The target is a JAB domain-containing protein from Cyanophyceae, possibly a single domain of it.

Target sequence: MLLNHSIVKSELAQDFSPGYLWAGNGIFRSVSRTEFNATIAHSLVTTPGLTKLSPNFELLVPQVPQDKVKGIIDRINQYPNLEQLFYLYWRGAGWEVICPEQECTPTSCISLEQHPEPAAIEIHSHGSMGAFFSSTDNREENGCRISTVIGRSKGQLEIVSRVCAHGLFLDVASDQVYQNINSYCRHVIPF

Starting binder sequence: MIEIPFLRNGEKALEIIVDDKKIRVKIALGNISKEDMKRVLKHILKIYGIDVDKYEIDIEYVN

The two are predicted to dock like this:
């Protein structure tokens, strides 16, 4: 079954269902799940006479609370030279952080556990490397979730976050997702 | 055969029909040129991994 396809025009209300949107500045993918909505550029092409869209992200549940953020940071600091992997699940009343049994190296982390539900947020650390999304991350991020990388540069933790949706990516400010993250990490602007 | 309708206010404003070697485009929008439509078509069909350059394109303006 094809997803919905809609045309955005200057007179239209913002009544788009999840699916594809033809806007004056490109083709966009709209996605929705319990935890967030996002509108992500699929490709950029000008169509005169149609309304332009901006990419958008909206968290629909509370931020990840500071106590859980601190727990993740403490774990990362316990293993400053290894990658660490975390899955975060929204459980209706709060966030659950799972640090699965995993095999970790300075450049990879692999869960040894099977998880029947895809997490809403996946976090991995970069050991002694800075915060960035690698080409491996791009290839592996096929679902619909928030992805976060926490790295280290010159002794300071760095963070970068994005929404991934079916091979499309949208950069997201990490402080939209994580309560009080600026107390622990400097935000990286992706290039 | 793939049929992709784009809706505006619940009505088809654009329909793309991809067949064996032909792409038919039915446009109800009054202001888009054939040149602009061909350019945009490449981006729309990229969603489906369809290389527009391998097809004969037939553009028809409707009501």
């Amino acid at each position: 079954m094809l997803l919905n396809h809609s045309i955005v025009k200057s007179e239209l209300a913002q009544d788009f269902s999840p699916g594809y949107l033809w806007a004056g500045n490109g083709i966009f993918r709209s996605v929705s799940r319990t935890e967030f909505n996002a509108t992500i550029a699929h490709s950029l092409v000008t169509t005169p006479g149609l309304t332009k869209l901006s990419p958008n992200f909206e968290l629909l549940v509370p931020q990840v609370p500071q106590d859980k953020v601190k727990g993740i940071i403490d774990r990362i600091n316990q293993y400053p030279n290894l990658e660490q992997l975390f899955y975060l699940y929204w459980r209706g009343a709060g966030w659950e952080v799972i640090c699965p049994e995993q095999e970790c190296t300075p450049t990879s982390c692999i869960s040894l556990e099977q998880h029947p539900e895809p997490a809403a947020i996946e976090i991995h650390s970069h050991g002694s490397m800075g915060a960035f999304f690698s080409s491996t991350d791009n290839r592996e991020e096929n679902g619909c979730r928030i992805s976060t990388v926490i790295g280290r540069s010159k002794g300071q933790l760095e963070i970068v976050s994005r929404v991934c949706a079916h091979g499309l990516f949208l950069d997201v400010a990490s402080d939209q997702v994580y309560q009080n993250i600026n107390s622990y990490c400097r935000h990286v602007i992706p290039f | 055969m793939i049929e992709i309708p784009f809706l505006r206010n619940g009505e088809k404003a654009l329909e793309i029909i991809v067949d064996d070697k032909k792409i038919r485009v039915k446009i109800a929008l009054g202001n888009i040129s054939k040149e602009d439509m061909k350019r945009v078509l490449k981006h729309i069909l990229k969603i489906y991994g369809i290389d527009v350059d391998k097809y004969e394109i037939d553009i028809e303006y409707v009501n």

All structures and binding outcomes described here come from computation, and none was measured in an experiment.

## Step 1: F6M+V40I

F6M+V40I gave weaker predicted binding than the starting design, which remained the reference. On the binder's first strand, M6 touched the same target residues as F6: H5, S6, I7 and W22. In the helix, I40 kept target W22 and added T47, while binder L29 lost W22. Flexible methionine may fill this site less well than a flat ring, but neither mutation was tested separately.

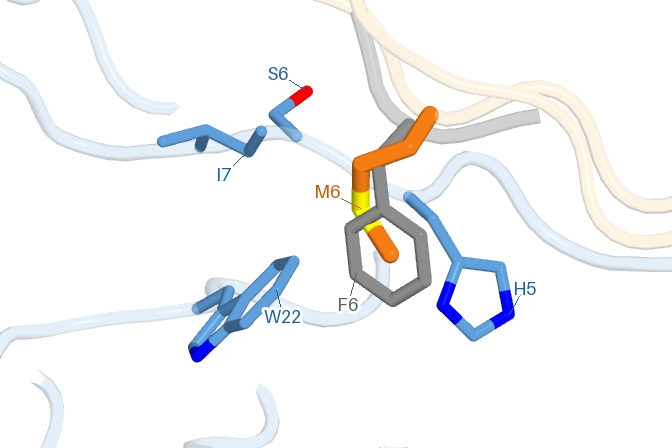
F6M beside target H5, S6, I7 and W22, with the old side chain gray, the new one orange and target residues blue. The close-ups each come from a single predicted structure, whose polar contacts are dashed; a bond that most other predictions lack is treated as absent in the text.

## Step 2: I4A+L7I+I32V+I47L

With I4A+L7I+I32V+I47L the design ranked far lower and was discarded. No reliable pose emerged. In the reference, binder I4 lay against target L2 and H5, L7 made backbone hydrogen bonds to H5 and I7, I32 touched W22, and I47 touched Y20 and H42. Shrinking or reshaping these side chains together may have loosened the fit, although all stayed nonpolar.

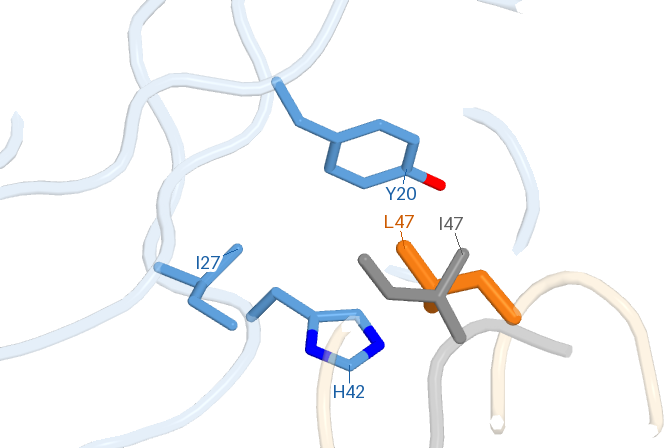
I47L with target Y20, I27 and H42.

## Step 3: R8Y

R8Y left the ranking about level, so the reference stood. On the first strand, R8 had only grazed target I7, whereas Y8 rested against target K9. Target W22 gained binder I44 as a partner but lost L29, so the changes may have offset each other.

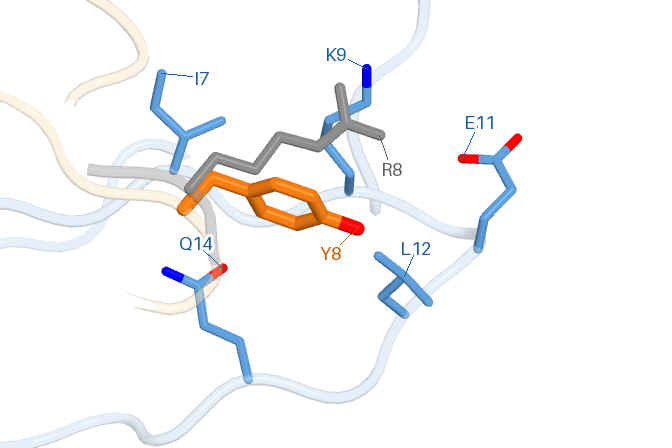
R8Y with target I7, K9, E11, L12 and Q14.

## Step 4: A13G

A13G improved the modelled interface and became the reference. This second-strand position only brushed target I7, before and after, but binder I32 now reached target T47. Removing the methyl group may have let the binder settle differently; the local contacts offer no direct explanation.

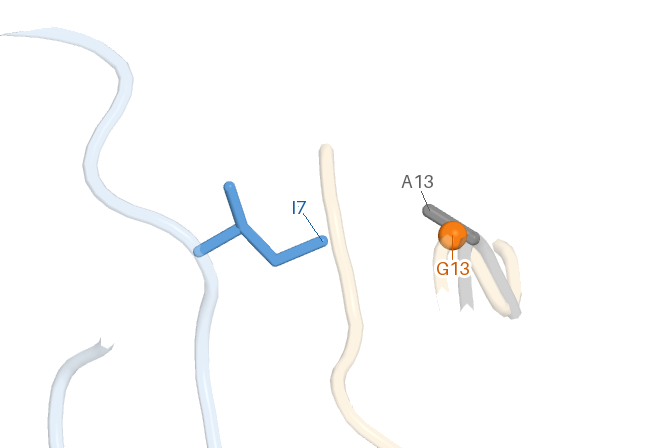
A13G near target I7.

## Step 5: V40A

V40A scored far below the reference and was dropped. The helix residue V40 had packed against target W22 and V45, and with alanine the complex could not be modelled with confidence. In this particular sequence, losing two methyl groups may have left the helix poorly supported against the target.

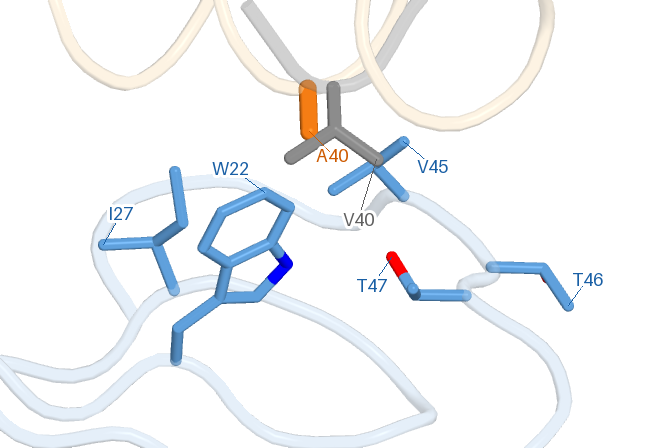
V40A with target W22, I27, V45, T46 and T47.

## Step 6: P5G+F6A+L29K+I47L

Predicted binding was much weaker with P5G+F6A+L29K+I47L, and the reference was kept. No dependable pose was found. F6A removed the ring lying against target H5, S6, I7 and W22, and L29K put a charge where leucine had met target I7 and W22. Both are plausible causes, but P5G also made the strand more flexible and I47L reshaped the contact with target Y20 and H42.

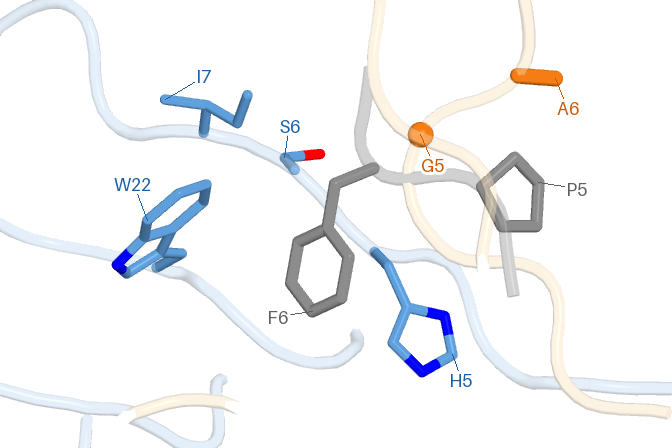
F6A and P5G, laid onto the earlier design's pose, with target H5, S6, I7 and W22.

## Step 7: F6L+L7I+G13N+L29I

The modelled interface deteriorated sharply with F6L+L7I+G13N+L29I, which was set aside. The binder shifted: L6 left the phenylalanine's site and only skimmed target L2, while binder I7 touched target H5 without the earlier backbone hydrogen bonds. N13 had no consistent partner, and binder residues 29 and 32 both lost target W22. New contacts, including binder I32 with target L50, apparently could not replace the strand pairing and tryptophan packing.

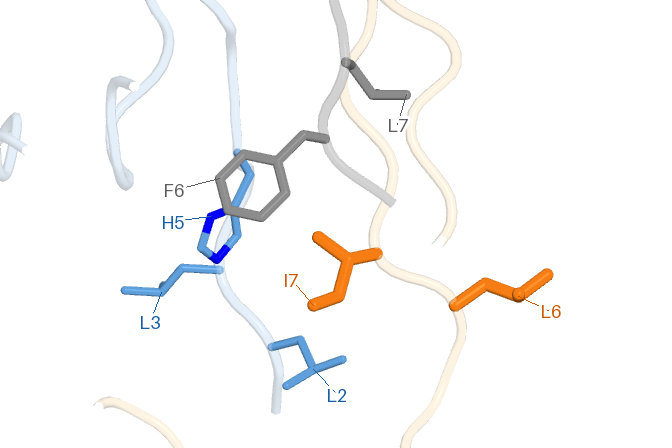
L7I and F6L with target L2, L3 and H5, the old binder laid onto the new pose.

## Step 8: I4E+F6W

I4E+F6W ranked far below the reference and was not kept. The variant had no trustworthy pose. Binder I4, which had touched target H5, became charged, and F6 gave way to a larger ring. Tryptophan may be too bulky for the site beside target W22, though the glutamate could equally be responsible.

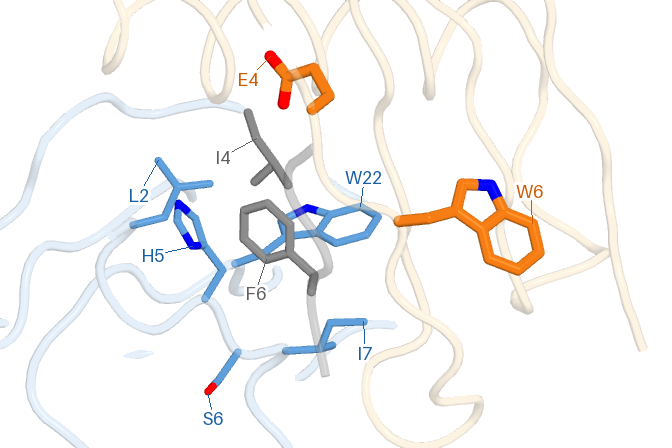
F6W and I4E, laid onto the earlier design's pose, with target L2, H5, S6, I7 and W22.

## Step 9: R8Y

R8Y, now alongside G13, was expected to give a stronger binder and became the reference. R8 had packed against target I7; Y8 instead lay along target K9 and hydrogen-bonded to S10. Binder R39 gained a hydrogen bond to the backbone of target T46, while I32 lost T47. A tyrosine ring suits lysine's long carbon chain and avoids placing two positive charges together. Since only A13G distinguished this from step 3, the benefit appears to depend on that neighbor.

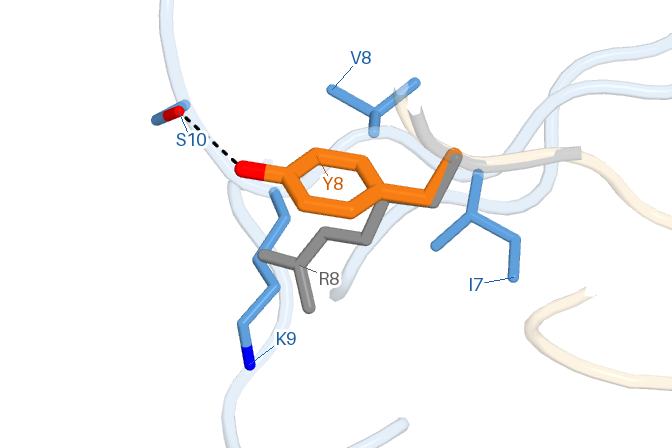
R8Y with target I7, V8, K9 and S10.

## Step 10: L14Q

L14Q made predicted binding far weaker, leaving the reference in place. From the second strand, L14 had packed against target W22, and with glutamine no convincing pose remained. A polar amide is probably costly to bury beside this ring, and it may also disturb the binder's own core.

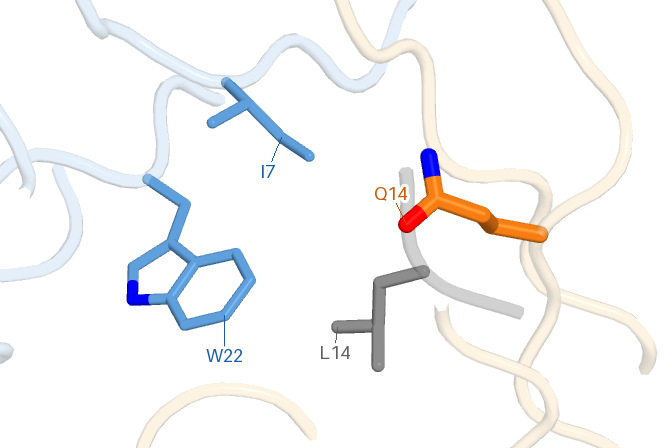
L14Q, laid onto the earlier design's pose, with target I7 and W22.

## Step 11: L7Q+K46R

L7Q+K46R scored below the reference and was dropped. Q7 preserved the hydrogen bonds to target H5 and I7, which use the backbone rather than the side chain. In the helix, K46 had packed against target H42, whereas R46 only grazed H42 and S43. That looser contact may have mattered, as may the lost leucine. Binder I32 reached target T47 and L50, and D36 reached P48, without making up the difference.

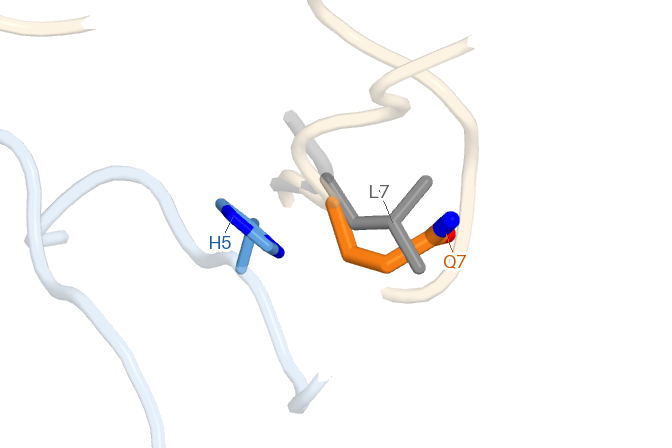
L7Q with target H5.

## Step 12: K21G+R24T

K21G+R24T ranked much lower, so the reference stayed. Neither binder position, in a loop and the third strand respectively, had a lasting target contact before or after. Binder F6 lost target S6, while D36 gained P48 and I44 gained W22. These small changes do not explain so large a drop.

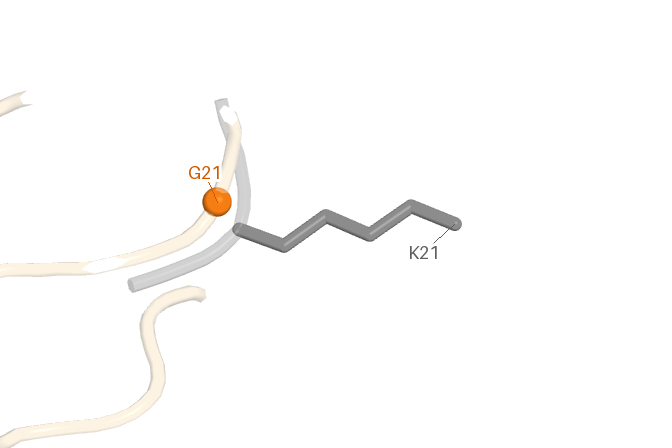
K21G, with no target residue close enough to be drawn.

## Step 13: P5V+N31E

Predicted binding became stronger with P5V+N31E, the new reference. Loop residue N31 had lacked a steady partner, but E31 formed a salt bridge with target K9. V5, like proline, merely brushed target H5, though valine generally suits a strand better. Binder I27 gained target W22 and I32 gained T47 and L50, while I4 lost H5 and R39 lost its bond to T46. The charge pair is an attractive explanation, but the mutations were not separated.

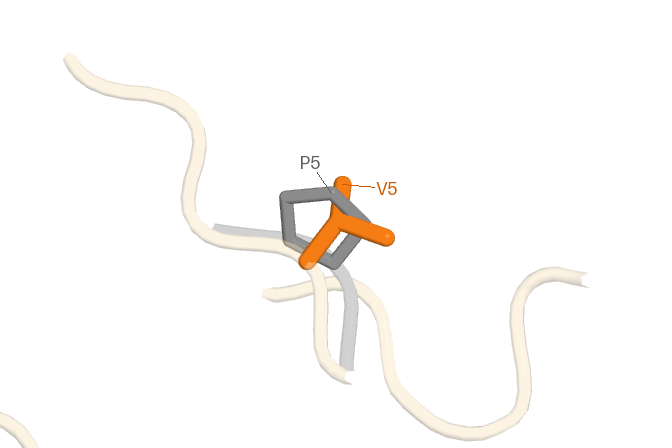
P5V, with no target residue close enough to be drawn.

## Step 14: V5I

V5I made no appreciable difference to the modelled interface, and V5 was retained. Both side chains made only glancing contact with target H5, so the extra carbon probably had little to pack against.

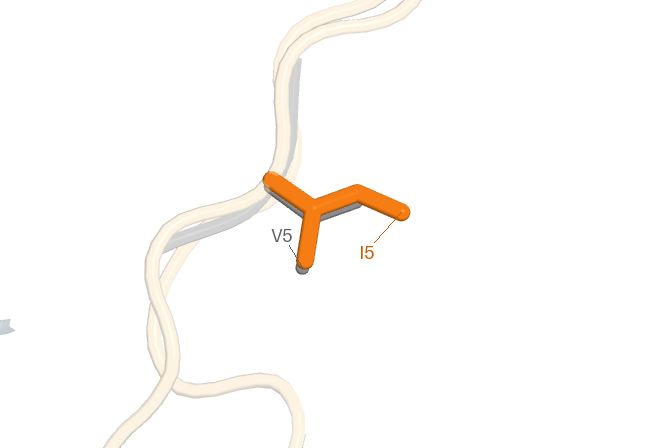
V5I, with no target residue close enough to be drawn.

## Step 15: R24T+I27L+V40A+V52A

R24T+I27L+V40A+V52A scored above the reference and replaced it. Binder L27 kept the contact with target W22, as did A40, which gave up V45. Positions 24 and 52 stayed clear of the target. Binder E31 added packing against target K9, and R39 regained its bond to the T46 backbone.

V40A had been very damaging in step 5, and R24T was part of the large drop in step 12. Repacking around L27, or the mutations adopted earlier, may have accommodated the alanine, but no single mutation can be credited.

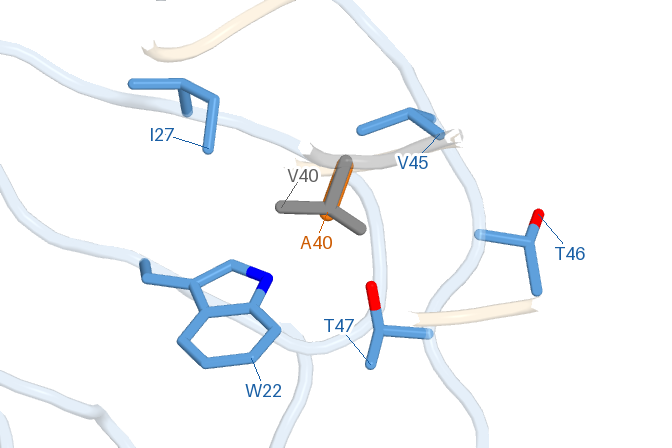
V40A with target W22, I27, V45, T46 and T47.

## The resulting design

The best design carried P5V+R8Y+A13G+R24T+I27L+N31E+V40A+V52A. It ranked far above the start, with a confidently predicted interface.

Final binder sequence: MIEIVFLYNGEKGLEIIVDDKKITVKLALGEISKEDMKRALKHILKIYGIDADKYEIDIEYVN

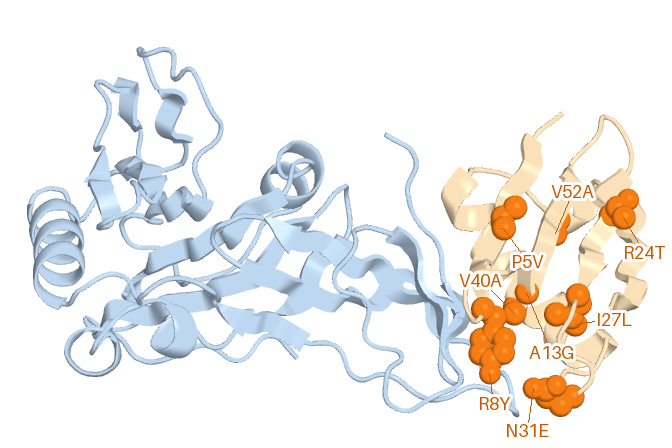
The whole final complex, with the target pale blue, the binder pale orange and side chains that differ from the start as orange spheres.

## What this target wants

The predictions favor a nonpolar cluster around target W22, supplied by binder F6, L14, L27, I32, M37 and A40. Position 14 gives the clearest warning against a polar side chain, since glutamine alone undid the pose. Phenylalanine looks the safest choice at 6, though its replacements always came with other mutations. Whether alanine suits position 40 depends on the surrounding sequence.

They also favor pairing the backbone of binder residue 7 with target H5 and I7. Near target K9, the preferred arrangement has tyrosine at 8, glycine at 13 and glutamate at 31, while valine and isoleucine serve equally at 5.

Along the helix, the best model uses binder R39, H43 and Y48 for hydrogen bonds to target T46, S43 and H5 respectively, with nonpolar I44 against target I27 and I47 against Y20 and H42. These contacts were not tested one at a time.

The predictions argue against adding polarity to the W22 cluster, disrupting the strand pairing, or assuming that a mutation is harmless because it lies away from the target.